An arginine stands out on one helix of the ribonuclease VapC from Pseudomonadota, a long, charged side chain in a binding site rich in alanine, valine and leucine. The binder modelled against this site is a nanobody.

The target's sequence: MACLLDTDVLIHLRDGDTVIADKVAALDEAVLMSIVSRLELEGGVYREPAYAHVRRARLDAILAAVPTIAFDDEAAAAYGAIVASAGYSRRKLLDRMIAAQALVHRASLATTNGDDYGDVPGLRLLKW

The starting nanobody: EVQLVESGGGLVQAGGSLRLSCVASGIDFRLTAMAWYRQPPGNERDWVATIIFKRPAYADSVKGRFTVSRDNAKNTLYLQMNSLEPEDTATYYCWDFNSDIWGQGTLVTVSS

The two are predicted to dock like this:
């Protein structure tokens, strides 16, 4: 069984949150991250120029240790199934893409915003 | 105040081994992510190995030869370097993720 880290968890890790780091370290299963989360983190490196160099180094350390999973055709089909079940919402696009990847990989999704995923059937949440 | 002090560098023949140490102070060592980097003479600083969330990761050039580990009781990060090659010649630095502090470095020279 694998665990997929949500973007908010990865942001906490980048920012040195020791409580979240302990929770990740306690996982016995494979730990993964989404290409969607990487996209958001790459953008976040440069959002505040004064912090770019430290955020780059921290993101690189995370990327070295946590494999990034691609968004493929199977994930796209799973996304469609979420929309069919829960109704269309442009606002939830990115969260639902991540949830779709968790479903395809039969992974739990670790997040600090578990309420955002309440409308995804079959999703296994680790609420942190 | 965070301080990182590397030691264990020296001159070694190709095929030999060395163990580098990085002693940390001023941080909660058990909860931090740390890394080893190296700077070959006249070149840029290159990533070598990271230990984060108790999980090691390695650059392709050192996989299978180098092992990163930590001893939380001694606040020490280690780099065990085996099967050394002349291309491993560099100043080796440790880096702390949370503080973004670097050590002063320790020189490793691998002779053929």
């Amino acid at each position: 069984m694998a665990c997929l880290l949500d973007t908010d968890v990865l942001i906490h890790l980048r920012d040195g949150d020791t409580v979240i780091a302990d929770k990740v370290a306690a996982l016995d299963e494979a730990v993964l991250m989404s290409i969607v989360s990487r996209l958001e983190l790459e953008g976040g490196v440069y959002r505040e120029p004064a912090y770019a160099h430290v955020r780059r180094a921290r993101l690189d350390a995370i990327l070295a240790a946590v494999p990034t999973i691609a968004f493929d055709d199977e994930a796209a089909a799973a996304y469609g199934a979420i929309v069919a079940s829960a109704g269309y919402s442009r606002r939830k696009l990115l969260d639902r893409m991540i949830a779709a990847q968790a479903l395809v990989h039969r992974a739990s999704l670790a997040t600090t915003n578990g309420d955002d995923y309440g409308d995804v059937p079959g999703l296994r949440l680790l609420k942190w | 105040e965070v301080q990182l002090v590397e030691s264990g560098g020296g001159l070694v023949q190709a095929g030999g081994s060395l163990r580098l140490s990085c002693v940390a102070s001023g941080i909660d060592f058990r909860l931090t992510a740390m890394a080893w980097y190296r700077q070959p003479p006249g070149n840029e600083r290159d990533w070598v190995a990271t230990i984060i969330f108790k999980r090691p990761a390695y650059a392709d050039s050192v996989k299978g030869r180098f092992t990163v580990s930590r001893d939380n009781a001694k606040n020490t990060l280690y780099l065990q370097m085996n099967s050394l090659e002349p291309e491993d010649t560099a100043t080796y630095y440790c880096w702390d993720f949370n503080s973004d502090i670097w050590g002063q470095g320790t020189l490793v020279t691998v002779s053929s």

Residues are numbered sequentially along each chain, not by an antibody scheme. Every structure and every effect on binding described here comes from computation rather than experiment. Each mutant is made from, and compared with, the template, meaning the best design so far.

## R55T

What happens when the binder's R55, in CDR2, becomes threonine? R55T makes the modelled interaction much weaker. The arginine hydrogen-bonds to the backbone of the target's loop residues L27 and E29 and rests against V31. Threonine is probably too short to reach that loop, and the mutant cannot be placed reliably on the target.

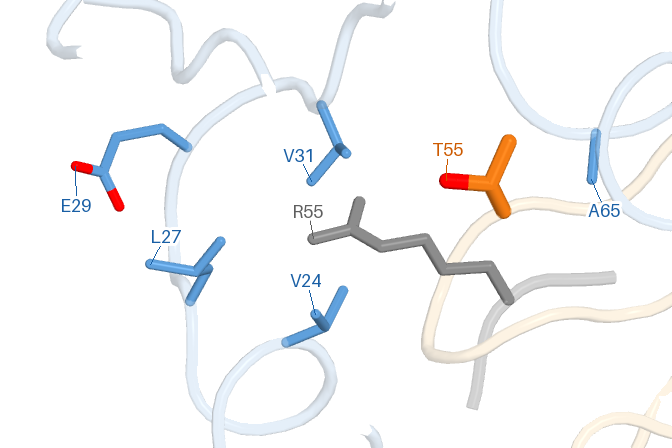
R55T is shown near the target's L27, E29 and V31, with the old side chain gray, the new one orange and target residues blue. The close-ups each come from a single predicted structure, whose polar contacts are dashed; some don't hold up in repeat predictions, and the text doesn't count them.

## F53V

How does valine fare in place of CDR2's F53? With F53V, the modelled interaction weakens sharply. The phenyl ring lies on a hydrophobic patch formed by the target's L13, A21, V24 and A25. No dependable pose emerges with valine, which presumably covers too little of it.

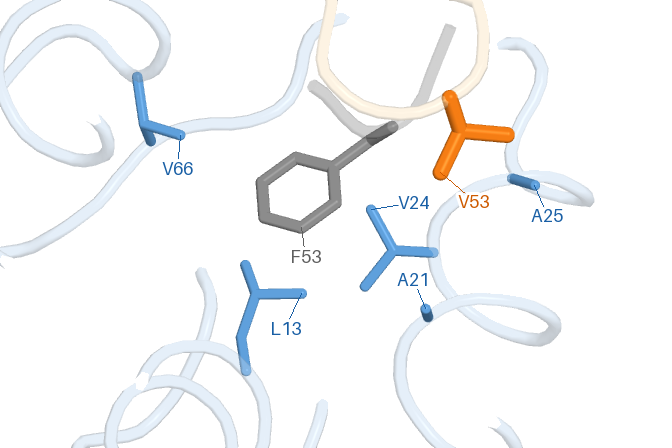
F53V is shown with the target's L13, A21, V24 and A25.

## D100Q

What comes of exchanging CDR3's D100 for a neutral glutamine? D100Q gives a far weaker modelled interaction. The aspartate sits against the target's V54, while the mutant has no trustworthy pose. That modest contact does not explain so large a loss.

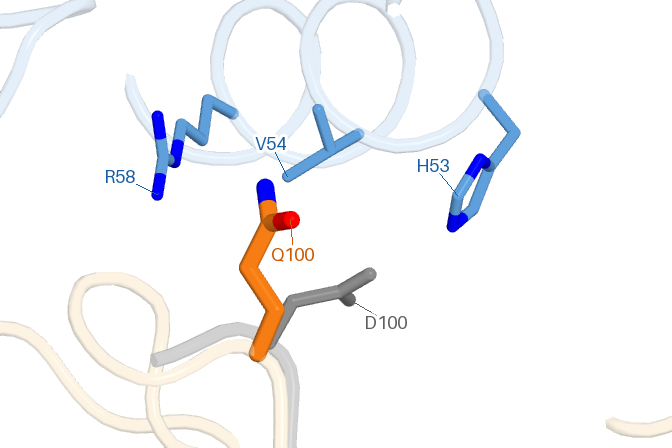
D100Q is laid onto the template's pose beside the target's H53, V54 and R58.

## F53R

What does an arginine do at binder position 53? The modelled interaction gets much weaker with F53R, and the mutant's placement is uncertain. Arginine is large, but its charge is probably a poor match for the nonpolar target side chains that surround the phenyl ring.

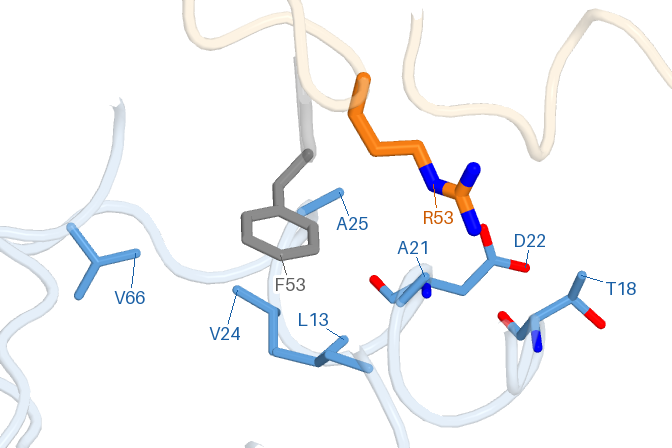
F53R is laid onto the template's pose among the target's L13, A21, D22, V24 and A25.

## F97V

What if CDR3's F97 becomes valine? F97V greatly weakens the modelled interaction, so the starting design remains the template. F97 nestles among the target's L13, R14, R58, A61 and I62, and its backbone hydrogen-bonds to R58. Valine likely leaves much of that space empty, though there is no reliable pose to confirm it.

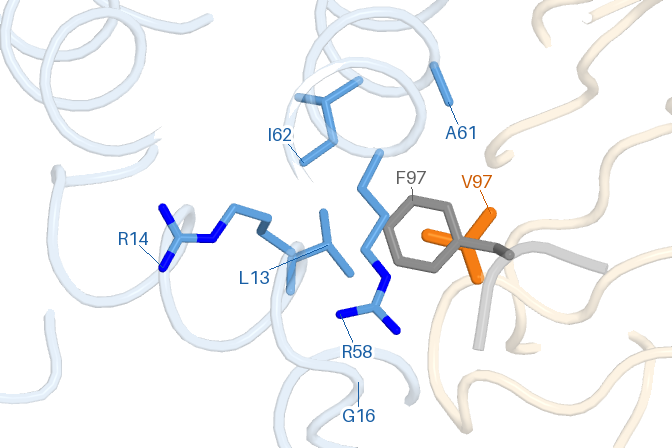
F97V is shown with the target's L13, R14, R58, A61 and I62.

## T32Y

How does the binder respond to tyrosine in place of T32, in CDR1? The modelled interaction gets stronger, and the T32Y mutant becomes the template. Neither residue touches the target consistently at this stage, but the binder's T50 gains a contact with the target's A61. The benefit may be indirect, perhaps a small shift in how the nanobody sits.

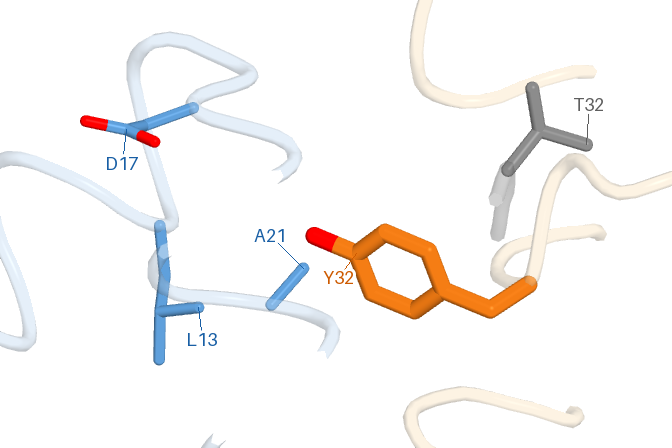
T32Y is shown near the target's L13, D17 and A21.

## I52L

What follows when CDR2's I52 becomes its isomer, leucine? I52L strengthens the modelled interaction and joins T32Y in the template. Isoleucine contacts the target's I62, whereas leucine meets A65, about a turn along the same helix. Size and hydrophobicity hardly differ, so the gain probably comes from shape.

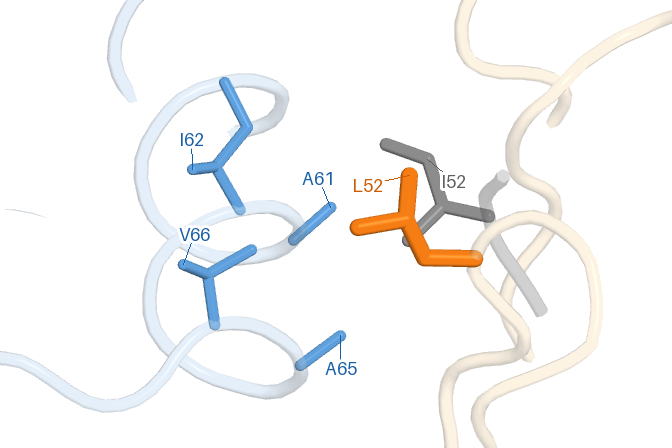
I52L is shown beside the target's A61, I62, A65 and V66.

## F97Y

What does adding a hydroxyl to the binder's F97 do? F97Y leaves the modelled interaction much weaker and is dropped. Tyrosine keeps most of the ring's contacts and adds hydrogen bonds to the backbone of the target's L13 and R14, so the contacts alone do not explain the loss. Burying a hydroxyl in a snug space may cost more than those bonds return.

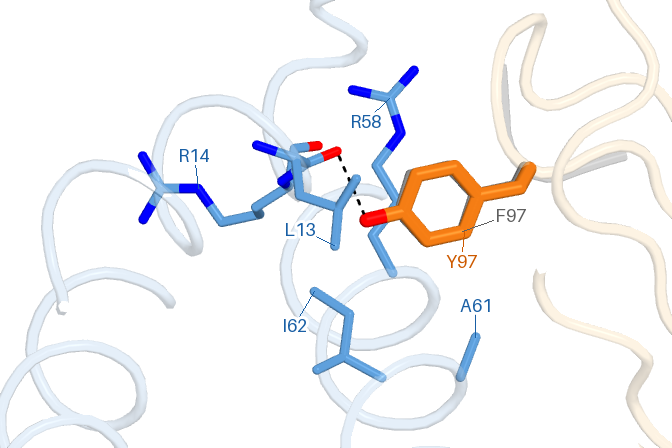
F97Y is shown among the target's L13, R14, R58, A61 and I62.

## D100T

How does threonine compare with aspartate at binder position 100? D100T yields a stronger modelled interaction and is carried forward with T32Y/I52L. Where aspartate leans on the target's V54, threonine only grazes V54 and R58. Elsewhere, the binder's K54 gains a salt bridge to the target's D28, and R55 recovers its hydrogen bond to the target's L27 backbone.

Meanwhile the binder's T50, W95 and F97 lose contact with the target's A61, R58 and L13, respectively, which suggests a shift toward the target's loop. Removing the charge is unlikely to be the whole reason, since D100Q removes it too.

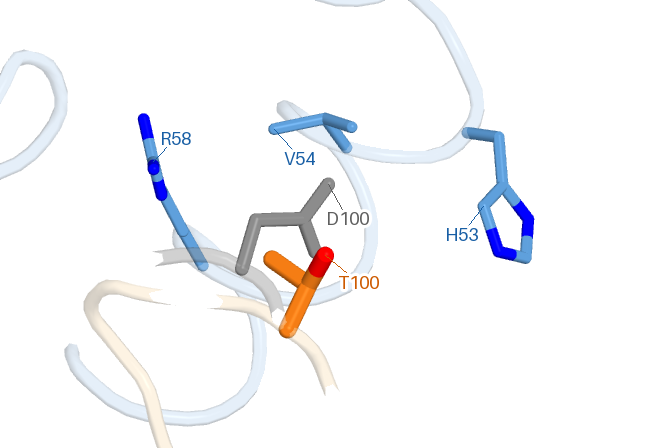
D100T is shown with the target's H53, V54 and R58.

## Y32N

What if the binder's Y32 becomes asparagine? The modelled interaction is about the same with Y32N, and the template keeps tyrosine. By now Y32 lies against the target's G16, T18 and A21 and hydrogen-bonds to the G16 backbone. Asparagine makes no lasting contact, but the target's D22 gains a salt bridge with the binder's R30 and a contact with its L31, which may compensate.

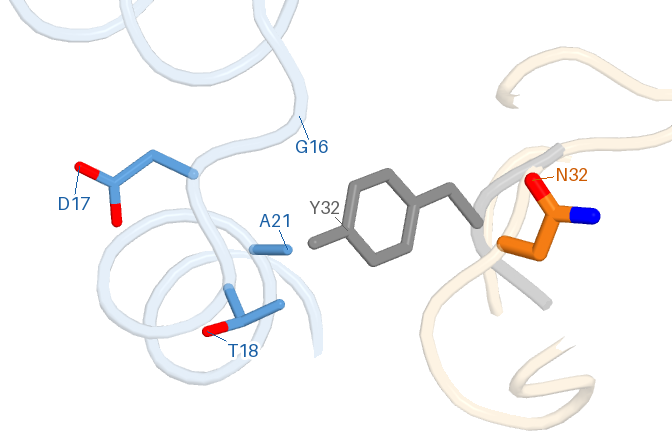
Y32N is shown near the target's G16, D17, T18 and A21.

## R55T on the current template

How does R55T behave alongside T32Y/I52L/D100T? Once again the modelled interaction is far weaker. This time there is a pose to inspect, in which threonine merely brushes the target's A65. The arginine's hydrogen bonds to the target's L27 and E29 and its contact with V31 are gone, supporting the idea that reach matters.

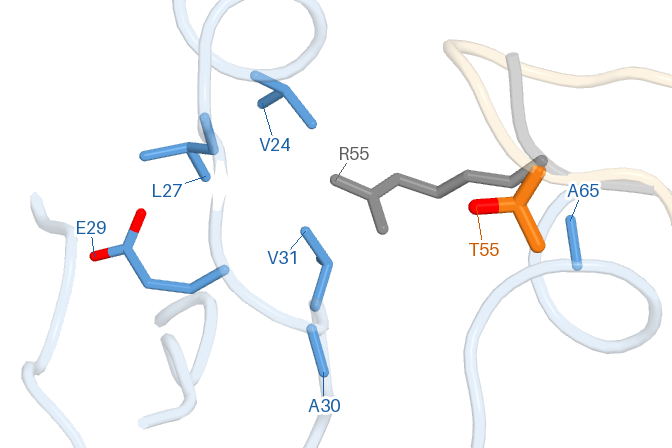
R55T is shown with the target's L27, E29, V31 and A65.

## R55N

And asparagine, another hydrogen-bond donor, at binder position 55? R55N also weakens the modelled interaction greatly. Asparagine only skims the target's A65 and, like threonine, seems too short to reach the loop. The binder's K54 loses its salt bridge to the target's D28, and Y32 leaves the target's G16. New bonds from the binder's R30 and Y32 to the target's D22 evidently do not make up the difference.

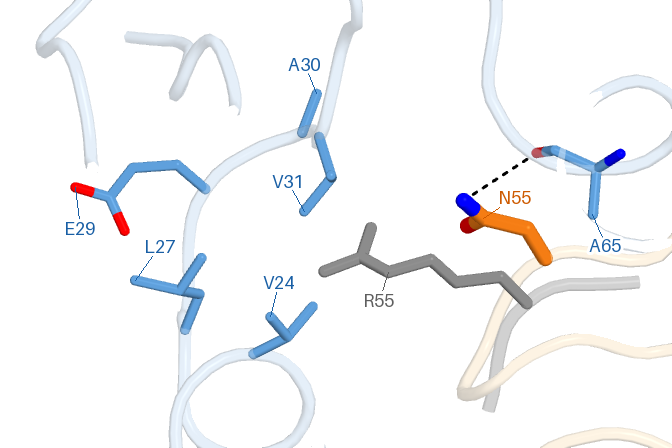
R55N is shown with the target's L27, E29, V31 and A65.

## A57R

What is the effect of arginine in place of the binder's A57, in CDR2? A much weaker modelled interaction results from A57R. The alanine lightly touches the target's A64 and A65, and the mutant has no convincing pose. A long, charged side chain probably lacks room so close to the helix.

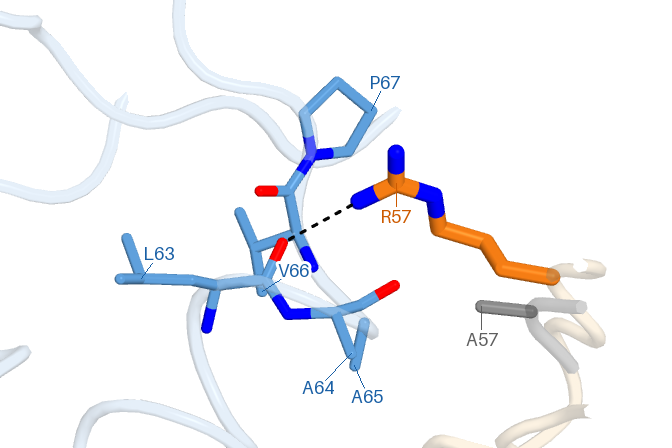
A57R is shown beside the target's L63, A64, A65 and P67.

## D28N

What happens when the binder's own D28, in CDR1, becomes asparagine? D28N leaves the modelled interaction essentially unchanged and is not kept. Neither side chain makes a persistent contact with the target, which is consistent with the charge mattering little here.

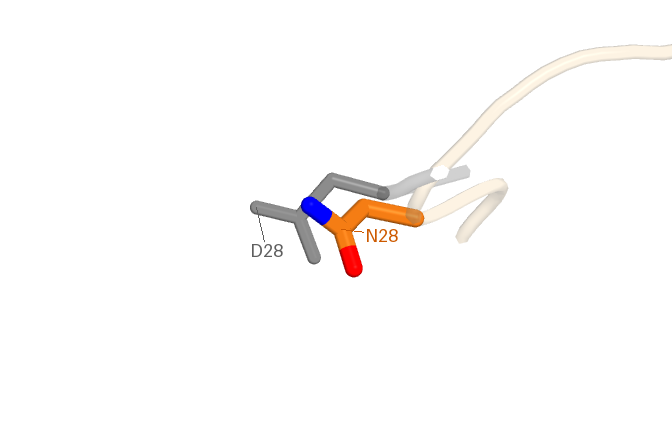
D28N is shown with no target residue close enough to be drawn.

## F53V on the current template

How does F53V fare in the T32Y/I52L/D100T binder? The modelled interaction gets much weaker here too. Valine retains contact with the target's A25 but misses L13, A21 and V24, and the binder's Y32 also loses touch with A21. The patch appears to need the breadth of a ring.

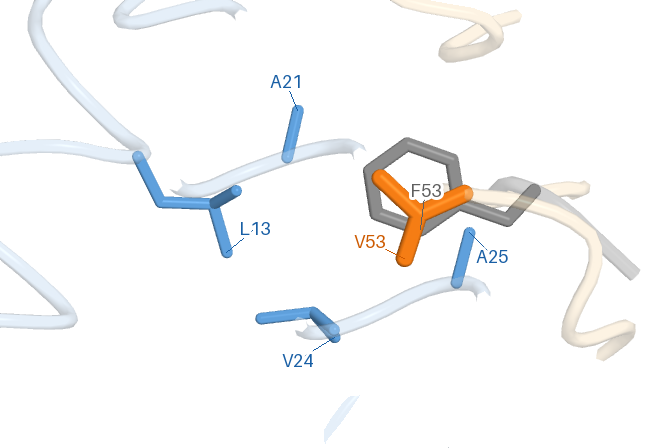
F53V is shown against the target's L13, A21, V24 and A25.

## L52I

What if binder position 52 returns to isoleucine? L52I makes the modelled interaction far weaker, so leucine stays. L52 rests on the target's A65, whereas the mutant cannot be positioned with confidence. Isoleucine branches closer to the backbone and may fit less well against the helix, in agreement with the earlier substitution at this position.

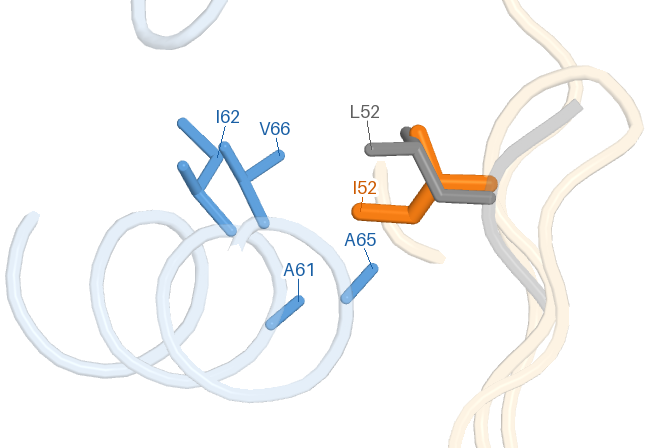
L52I is shown beside the target's A61, I62, A65 and V66.

## The resulting design

Which design comes out best? It is T32Y/I52L/D100T, with a confidently predicted interface and a modelled interaction far stronger than that of the starting nanobody.

Its sequence: EVQLVESGGGLVQAGGSLRLSCVASGIDFRLYAMAWYRQPPGNERDWVATILFKRPAYADSVKGRFTVSRDNAKNTLYLQMNSLEPEDTATYYCWDFNSTIWGQGTLVTVSS

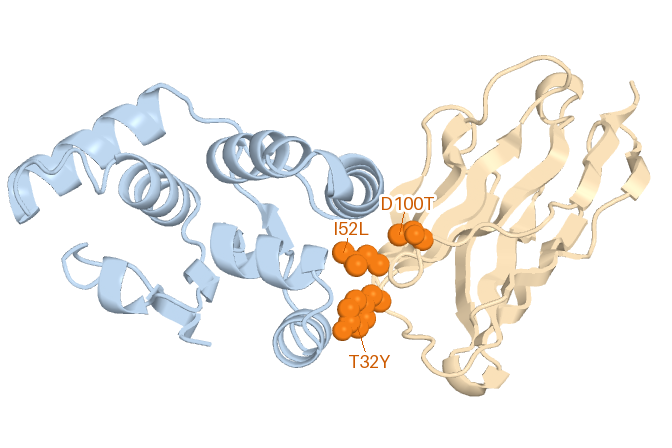
The whole final complex is shown with the target pale blue, the binder pale orange and the side chains of T32Y/I52L/D100T as orange spheres.

So what does this target want from a binder? The predictions favor two nonpolar rings and a long hydrogen-bond donor. The binder's F53 covers the target's L13, A21, V24 and A25, its F97 fits among the target's R14, R58, A61 and I62, and its R55 reaches the target's backbone at L27 and E29. In support, the backbones of the binder's F97 and N98 bond to the target's R58, and K54 pairs with the target's D28.

Around that core, the predictions prefer leucine to isoleucine at binder position 52, and threonine to aspartate or glutamine at 100. Tyrosine does better than threonine at 32, though asparagine serves about as well as tyrosine in the later template. The substitutions to avoid, by the same predictions, are valine at 53 or 97, arginine at 53 or 57, tyrosine at 97 despite its added hydrogen bonds, and short polar side chains at 55.